# A nanobody against a helix and strand of a Tautonia dehydratase

An arginine projects from a helix of the target, 4a-hydroxytetrahydrobiopterin dehydratase from Tautonia, placing a positive charge beside a patch of valines and leucines. That helix, a neighbouring strand and the adjoining loops make up the site for a 126-residue nanobody. Every structure and binding outcome here is computed, and none is measured.

Target sequence: MAKLRDDEIQARLASIRGWEHLGDMLVRTWQFASARRALEFVVQARGVSDRIGHYPEVVLGFRTVRIELNSRADGGLTEKDFELAAELNALPDDR

Starting nanobody: EVQLVESGGGLVQAGDSLRLSCTASGRLSSNYFMAWFRQAPGKEREFVSVIDLSSGDTDYADSVRGRFSISADSAKNTVYLQMNSLKPEDTAVYYCAVFNPRATLRGDSDAYLFHWGQGTQVTVSS

This is the structural model for those sequences.
């Protein structure tokens, strides 16, 4: 997968609401009213990751989920990072 | 890697109680979350309860709140689910899960975010 240039990254950020470009990563944190919702979200996120074949790093709080996307094996962010970010945004987040 | 072994399932009558146990055979960090999920035939696996091993904070599915209680004995690497006032609707395979709070969602990684036990059958007859 080809690494994206900085201008390509900036153009694509507009399509993934709530995500930040931080170093070599895309990062978003979800806040949930309950631990149940946070864990259900993580299980759903695994399903999306399996379907796409791209896997995030996760920082799980009791009621929060922080997702960190990168493609370090390709030397930087790629289209797969943005594809996964968009799919994660489509998951239910009715906290 | 953490290995999880559930026990305590069985056949009971409506209104009875059961206590499920889940013992971890690997290393558990005090910051892990331990959870119970269940799966009835033909249904998706659903959340039952969770405990934060560090704080003792808990949460429950609405369908079990007030009837089920999760607790942990960190000295024994064991989490319990006390199930009171059981109903036929509680019939399912109950799975223990561990959630590593900083990990990957890649399922074949040693640092994988969550792992399932093999499950224990609970059957509640009317």
């Amino acid at each position: 997968m080809a690494k994206l240039r900085d201008d390509e990254i900036q153009a694509r950020l507009a399509s993934i609401r709530g995500w930040e470009h931080l170093g070599d990563m895309l990062v978003r944190t979800w806040q949930f009213a309950s631990a149940r919702r946070a864990l259900e979200f993580v299980v759903q996120a695994r399903g999306v990751s399996d379907r796409i074949g791209h896997y995030p790093e996760v920082v799980l709080g009791f009621r929060t989920v922080r997702i960190e996307l990168n493609s370090r094996a390709d030397g930087g962010l790629t289209e797969k990072d943005f594809e996964l970010a968009a799919e994660l945004n489509a998951l239910p987040d009715d906290r | 890697e953490v290995q999880l072994v559930e026990s305590g399932g069985g056949l009971v009558q409506a209104g009875d109680s059961l206590r499920l146990s889940c013992t971890a055979s690997g290393r558990l960090s005090s910051n892990y979350f331990m959870a119970w999920f269940r799966q009835a035939p033909g249904k998706e696996r659903e959340f039952v309860s969770v405990i934060d091993l560090s704080s003792g904070d808990t949460d429950y599915a609405d369908s079990v709140r007030g009837r089920f209680s999760i607790s942990a004995d960190s000295a024994k690497n064991t989490v319990y689910l006390q199930m009171n006032s059981l109903k036929p609707e509680d019939t399912a395979v109950y799975y223990c899960a561990v959630f590593n709070p900083r990990a990957t969602l890649r399922g074949d990684s040693d640092a994988y975010l969550f792992h399932w036990g093999q499950g224990t059958q609970v059957t509640v007859s009317s």

Numbering runs sequentially along each chain and follows no antibody scheme. The arginine is the target's Arg46, which shares its helix with Leu39, Val42 and Val43. The nanobody's CDR3 runs along the target strand, pairing backbone to backbone with Pro56, Val58 and Leu60, while CDR1 and CDR2 gather around the target's loop residue Phe62. All mutations are in the nanobody, and each variant is compared with its parent, the best design so far.

## F33W and F114T

Grafting F33W and F114T onto the parent greatly loosens its predicted grip on the target. In the parent, Phe33 of CDR1 rests against the target's Leu60, Gly61 and Phe62, and Phe114 of CDR3 covers Val42, Val43 and Arg46. The variant has no reliable placement, so its contacts cannot be read. Tryptophan may crowd the loop, or threonine may leave the helix poorly covered.

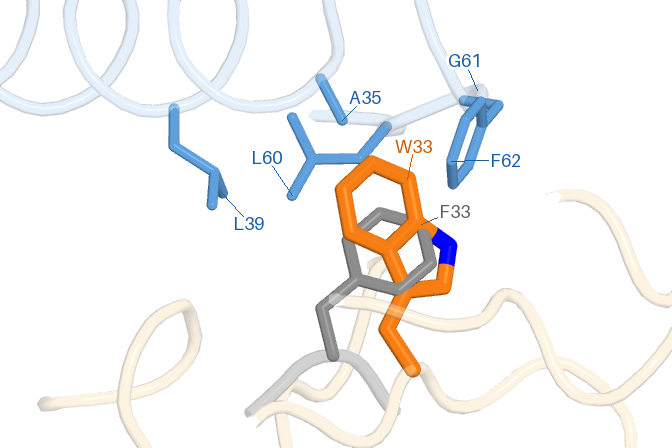
F33W near target Leu60, Gly61 and Phe62, with the old side chain gray, the new one orange and target residues blue. The close-ups each come from a single predicted structure, whose polar contacts are dashed; the text goes by what most predictions agree on, which may be fewer bonds.

## T58G and F114Y

Predicted binding with T58G and F114Y worsens. CDR2 position 58 only grazes the target's Phe62, before and after. Tyr114 hydrogen bonds to the target's Arg46 and still lies against it, but leaves Val42 and Val43, while the nanobody's Asp59 loses its close fit against Ala35. Either the lost packing or a more flexible CDR2 could be responsible.

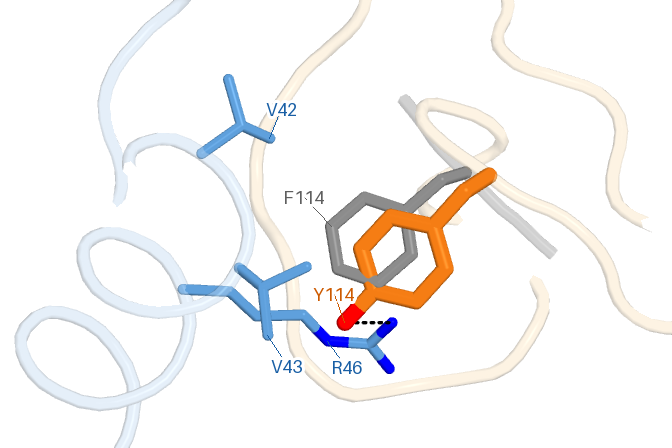
F114Y beside target Val42, Val43 and Arg46.

## V50E and R106Y

Judged against the parent, the V50E and R106Y variant has a far looser predicted hold. Val50 of CDR2 normally sits against the target's Leu39 and Phe62, and Arg106 of CDR3 against Tyr55. No trustworthy complex emerges. I suspect the carboxylate placed between hydrophobic side chains, although neither mutation is tested alone.

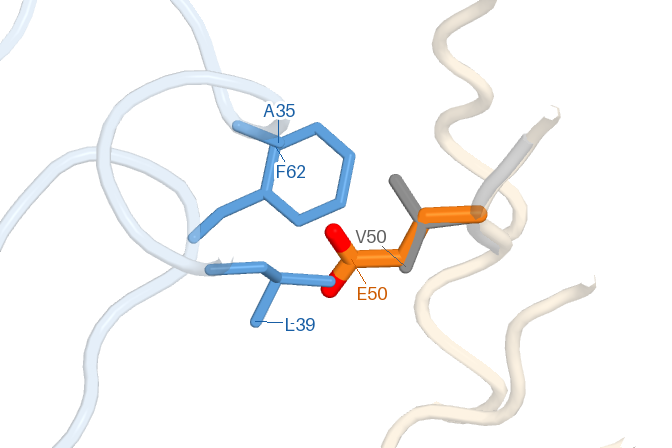
V50E near target Ala35, Leu39 and Phe62, with the variant laid onto the earlier design's pose.

## F99S and G107T

Benchmarked against the parent, the variant with F99S and G107T, both in CDR3, comes out about equal in predicted binding. Serine gives up the contacts Phe99 makes with the target's Leu39 and Leu60. Position 107, which only brushed the target's Arg46, now hydrogen bonds to its Asp50. The nanobody's Asp57 and Asp62 also form salt bridges to the target's Arg63 and Arg36, respectively. These polar gains may offset the missing ring, but the parent stays.

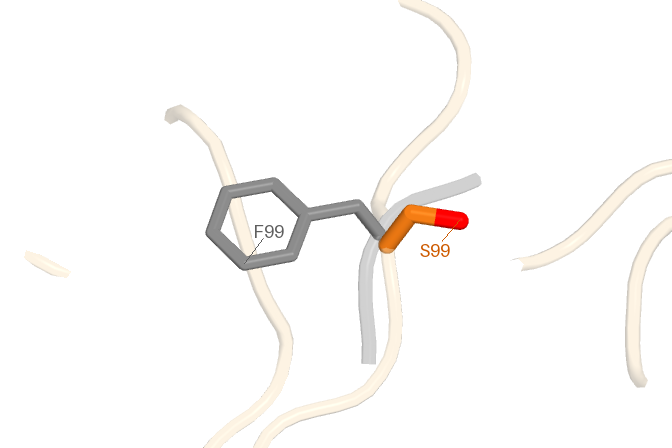
F99S, with the old binder laid onto the new pose and no target residue close enough to draw.

## F99G

On its own, F99G makes a worse predicted binder than the parent. Glycine cannot reach the target's Leu39 or Leu60, and the nanobody's Val50 also slips off Leu39. New hydrogen bonds from CDR3 to the target's Glu57 and Asp50 apparently do not compensate. The ring seems useful, though the serine variant suggests its loss can be absorbed in another context.

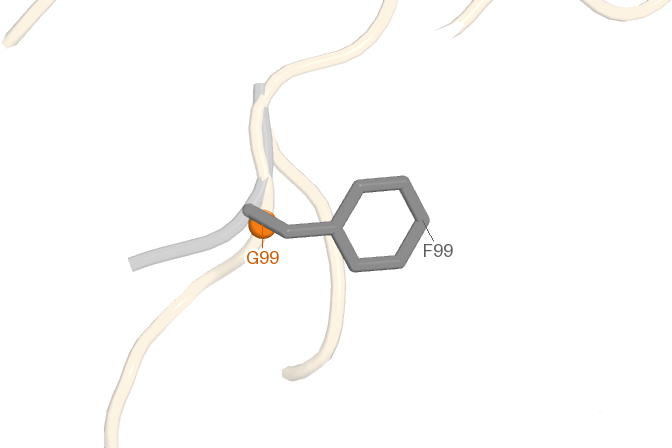
F99G, with the old binder laid onto the new pose and no target residue within drawing range.

## F114E

F114E leaves predicted affinity about where it was. Glutamate abandons the target's Val42 and Val43, but stays alongside Arg46 and forms a salt bridge with it. This looks like an even trade of hydrophobic contact for charge pairing, which is plausible where the helix offers both. The parent is retained.

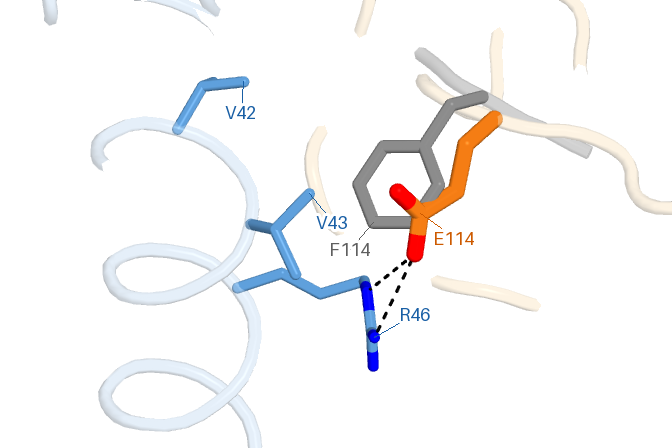
F114E beside target Val42, Val43 and Arg46.

## D59M

Putting D59M into the parent sharply weakens its modelled grip. Asp59 of CDR2 hydrogen bonds to the backbone of the target's Ala35 and Arg36, at the start of the helix. Methionine touches the target's Ser34 and Ala35 but makes no such bonds. A helix's first turn exposes unpaired amide groups that suit a carboxylate, so losing this cap is the likely cause.

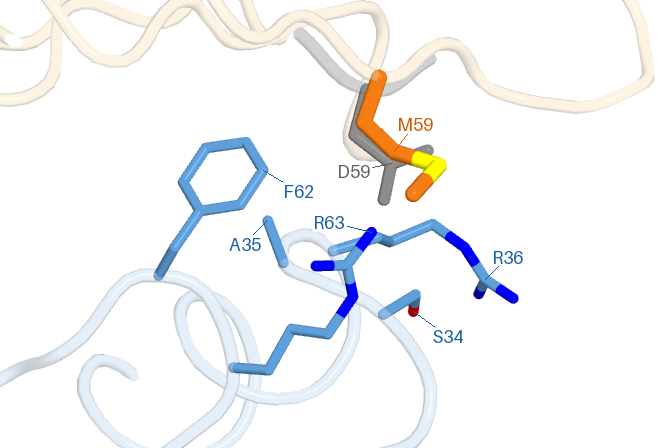
D59M among target Ser34, Ala35, Arg36, Phe62 and Arg63.

## D57R and F114Y

Computed binding with D57R and F114Y improves, and this variant becomes the parent. Arg57 in CDR2 lies against the target's Phe62, as the aspartate did, while the nanobody's Val50 loses touch with that ring. Tyr114 this time keeps the target's Val42, Val43 and Arg46. Arginine can stack favourably on an aromatic ring, but the contacts change too little to explain the gain or assign it to either mutation.

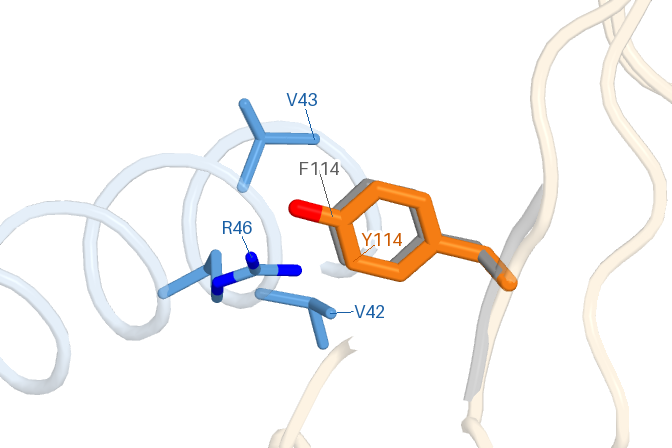
F114Y with target Val42, Val43 and Arg46.

## A103G and S109L

Compared with the parent, the variant carrying A103G and S109L in CDR3 has a firmer predicted hold, and both mutations are carried forward. Gly103 keeps alanine's backbone pairing with the target's Val58. Position 109 has no consistent contact with the target as either serine or leucine. The contacts leave this result unexplained; an effect on the loop's own shape is possible.

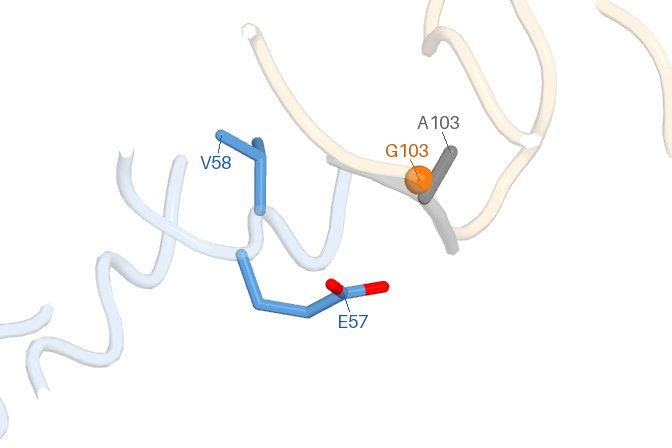
A103G next to target Glu57 and Val58.

## D52E and F99Y

The D52E and F99Y variant falls far below the parent in predicted binding. Asp52 of CDR2 sits against the target's Phe62, whereas the longer glutamate only skims it. Tyr99 still meets the target's Leu39 and Leu60, but brings a hydroxyl into hydrophobic surroundings. Framework Phe37 comes off the target's Val43, and the nanobody's Val50 off Leu39. Either mutation might have unseated this face.

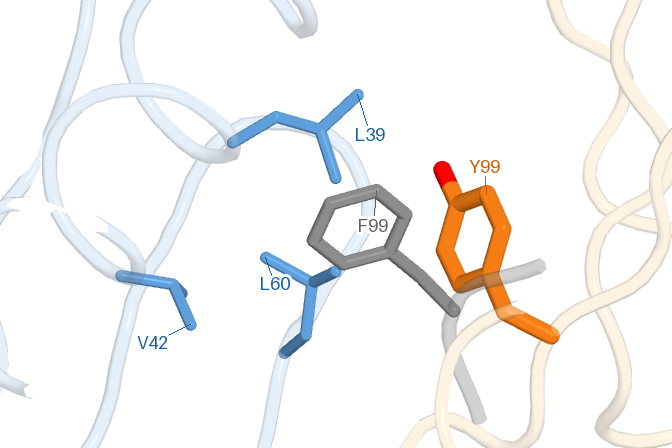
F99Y near target Leu39, Val42 and Leu60.

## G103M and G107Q

With G103M and G107Q, the nanobody is expected to bind much worse than the parent. Met103 keeps the backbone pairing with the target's Val58 and adds contact with Leu60, while Gln107 loses glycine's faint touch on Arg46. Other CDR3 residues gain contacts with that arginine, but the nanobody's Arg102 leaves the target's Val59 and Leu113 leaves Val58. Replacing both glycines may distort the loop's fit along the strand.

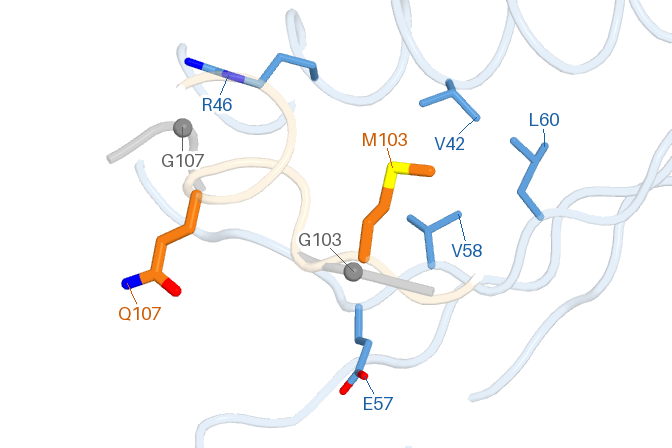
G103M and G107Q with target Val42, Arg46, Glu57, Val58 and Leu60.

## F33S and G103R

Together, F33S and G103R lower predicted affinity steeply. Serine loses all of Phe33's contact with the target's Leu60, Gly61 and Phe62. Arg103 preserves the backbone pairing with the target's Val58, but its side chain finds no partner. The uncovered loop is an obvious suspect, though the arginine may share the blame.

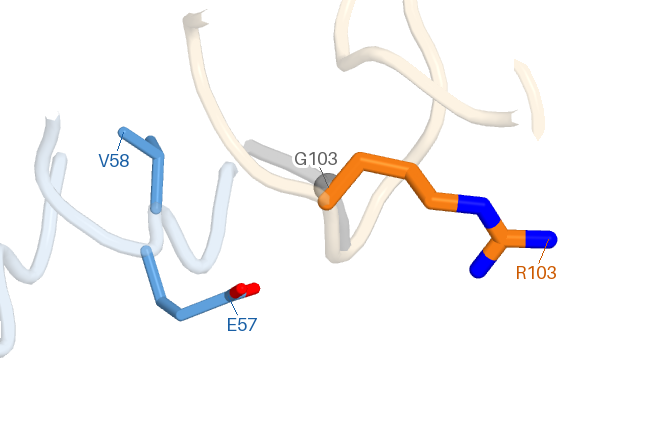
G103R next to target Glu57 and Val58.

## Y112W and Y114F

Adding Y112W and Y114F leaves the parent's predicted grip essentially unchanged. Tyr112 of CDR3 lies against the target's Arg46 and hydrogen bonds to it; tryptophan does neither. Tyr114 touches only the target's Val42 in the current parent, whereas Phe114 also covers Val43 and Arg46. The backbones of nanobody residues 105 and 114 now bond to the arginine too. Gains and losses seem to cancel, and neither mutation is kept.

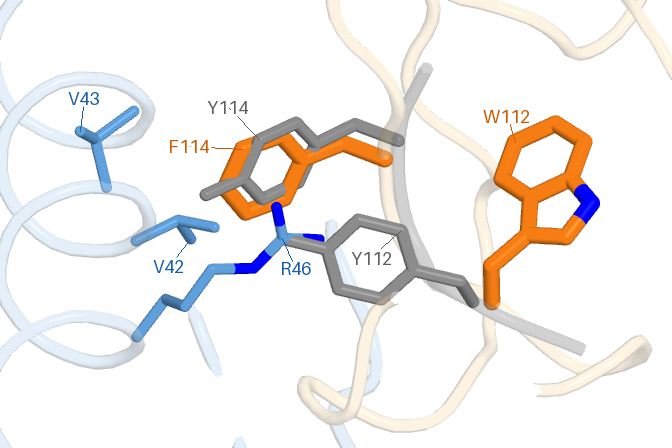
Y114F and Y112W with target Val42, Val43 and Arg46.

## L113G and Y114K

Modelled binding with L113G and Y114K worsens greatly. Leu113 of CDR3 spans the target's Val42 and Val58, linking helix and strand, and glycine reaches neither. Lys114 gives up the target's Val42 and brings a positive charge close to Arg46. Lost hydrophobic contact and charge repulsion probably both contribute.

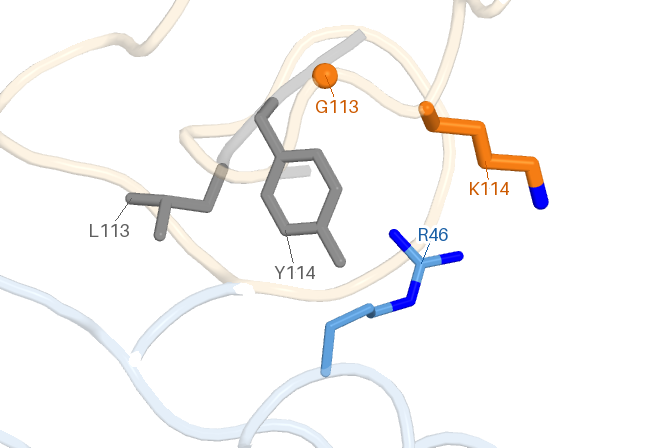
Y114K and L113G near target Arg46, with the old binder laid onto the new pose.

## Y112S

Set against the parent, the Y112S variant has a firmer computed hold and takes its place. Serine keeps the hydrogen bond to the target's Arg46 without laying a ring against it. The arginine now also bonds to the backbone of the nanobody's Leu105 and to both backbone and side chain of Tyr114. The nanobody's Arg57, meanwhile, is no longer near the like-charged target Arg63. My reading is that a small polar residue lets its neighbours engage Arg46 while still contributing a bond itself.

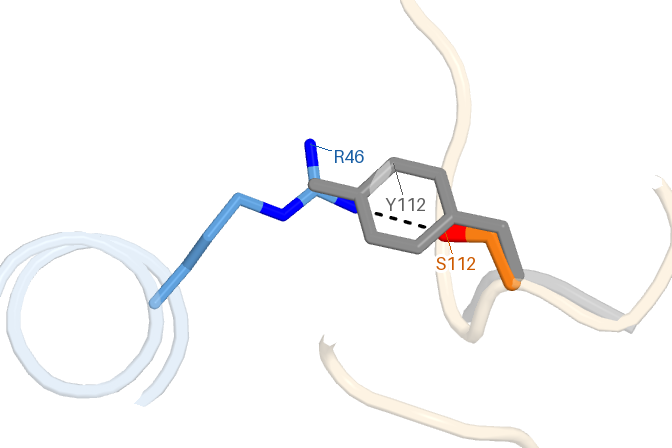
Y112S beside target Arg46.

## G103W and Y114E

The G103W and Y114E variant stands far below the parent in predicted binding. Trp103 retains the backbone pairing and presses against the target's Val42, Val58 and Leu60, but the nanobody's Phe99 loses Leu60 and Phe37 loses Val43. Glu114 trades tyrosine's hydrogen bonds and valine contacts for a salt bridge with the target's Arg46. Glutamate was tolerated earlier, which points toward crowding by tryptophan, though this parent has more to lose at 114.

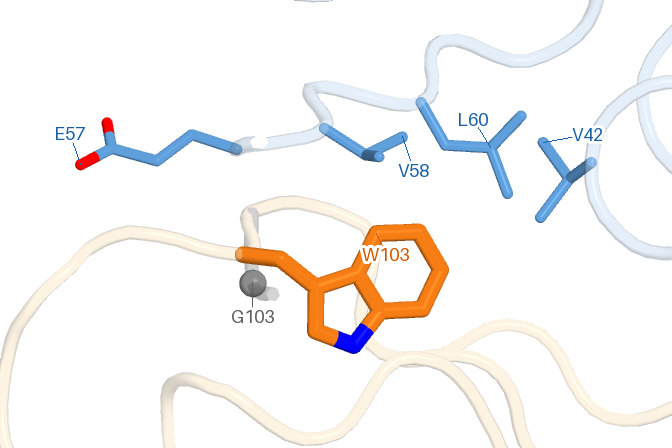
G103W among target Val42, Glu57, Val58 and Leu60.

## G103R and L113I

The combination of G103R and L113I is predicted to bind worse than the parent. Arg103 again offers only the backbone pairing with the target's Val58, and Ile113 meets Val42 and Val58 just as leucine does. The nanobody's Arg102 stops lying against the target's Glu57, while Thr104 starts to. These small shifts explain little, but every variant that replaces Gly103 with something large has fared worse, always alongside a second mutation.

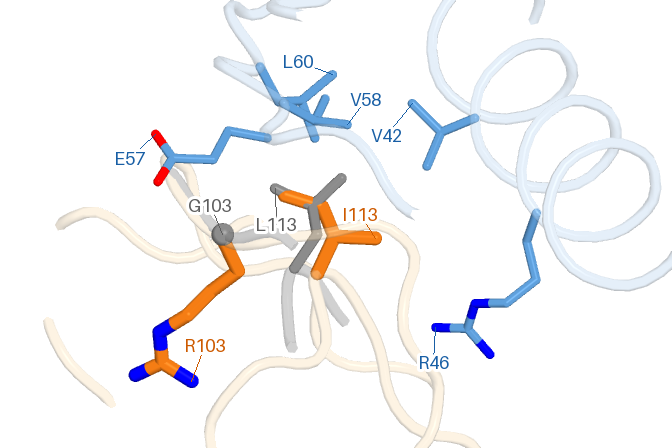
L113I and G103R with target Val42, Arg46, Glu57, Val58 and Leu60.

## T104F

T104F keeps predicted affinity roughly the same. Thr104 of CDR3 only grazes the target's Tyr55, Pro56 and Glu57. Phenylalanine settles against Glu57, while the nanobody's Leu105 loses its backbone bond to the target's Arg46. The position appears to have room for a ring but little to offer it, and the parent stays.

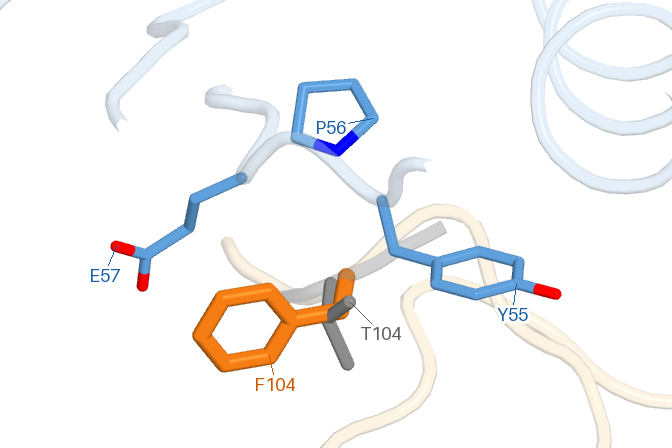
T104F beside target Tyr55, Pro56 and Glu57.

## D52S and R106A

Introducing D52S and R106A makes little difference to the parent's predicted grip. Ser52 still touches the target's Phe62, and Ala106 still touches Tyr55, so neither contact seems to need a charge. Elsewhere, the nanobody's Ser112 loses its bond to the target's Arg46, and Arg57 returns near the target's Arg63. Neither mutation is carried forward.

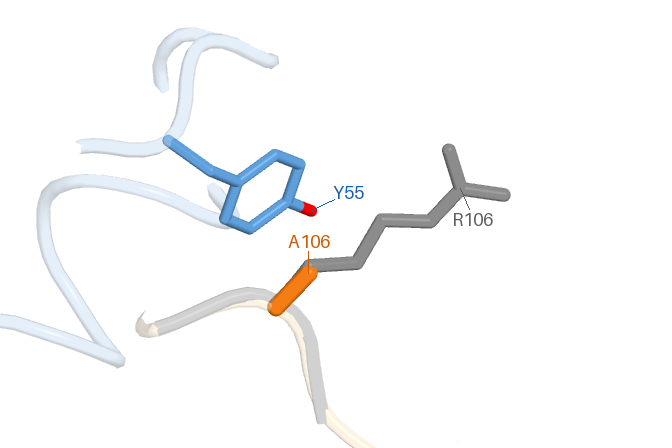
R106A beside target Tyr55.

## The final design

The best design carries D57R, A103G, S109L, Y112S and F114Y. It is predicted to bind far better than the starting nanobody, and its modelled interface is a confident one. Only Y112S was tested alone; the other mutations arrived in pairs.

Final sequence: EVQLVESGGGLVQAGDSLRLSCTASGRLSSNYFMAWFRQAPGKEREFVSVIDLSSGRTDYADSVRGRFSISADSAKNTVYLQMNSLKPEDTAVYYCAVFNPRGTLRGDLDASLYHWGQGTQVTVSS

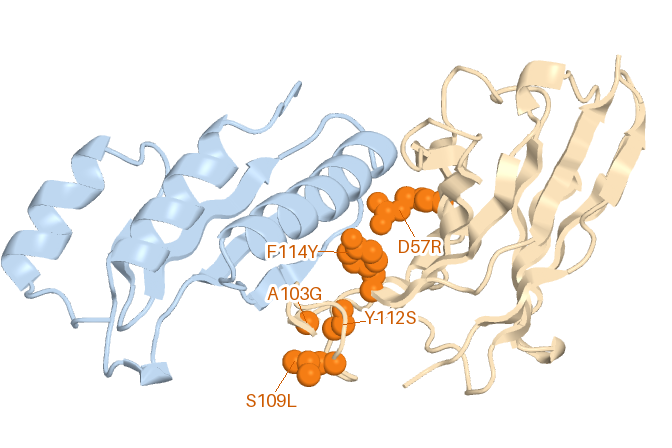
The whole final complex, with the target pale blue, the nanobody pale orange and side chains that differ from the start as orange spheres.

## What this target wants from a binder

The predictions favour a CDR3 whose backbone pairs with the target's Leu60, Val58 and Pro56 through nanobody positions 101, 103 and 105, with Arg102 forming salt bridges to the target's Glu57 and Glu68. Position 103 does best when small. In CDR2, they favour aspartate at 59 to cap the target helix.

Between these polar anchors, the models favour hydrophobic cover. The nanobody's Phe33 lies over the target's Leu60 to Phe62, Val50 and Phe99 meet Leu39, and Leu105 and Leu113 join helix to strand. Framework Phe37, Phe47 and Trp116 also rest on the helix, though they were never varied. Around the target's Arg46, the preferred arrangement is a small hydrogen-bonding residue at 112 and an aromatic one at 114, where glutamate was also tolerated on its own. Positions 104 and 106 look permissive, and 52 accepts serine.

The clearest things to avoid, on these predictions, are losing the carboxylate at 59 and stripping 99 to glycine. Paired mutations also warn, less directly, against bulk at 103, replacing Phe33, a charge at 50, removing the side chain at 113, and a positive charge at 114 facing the target's Arg46.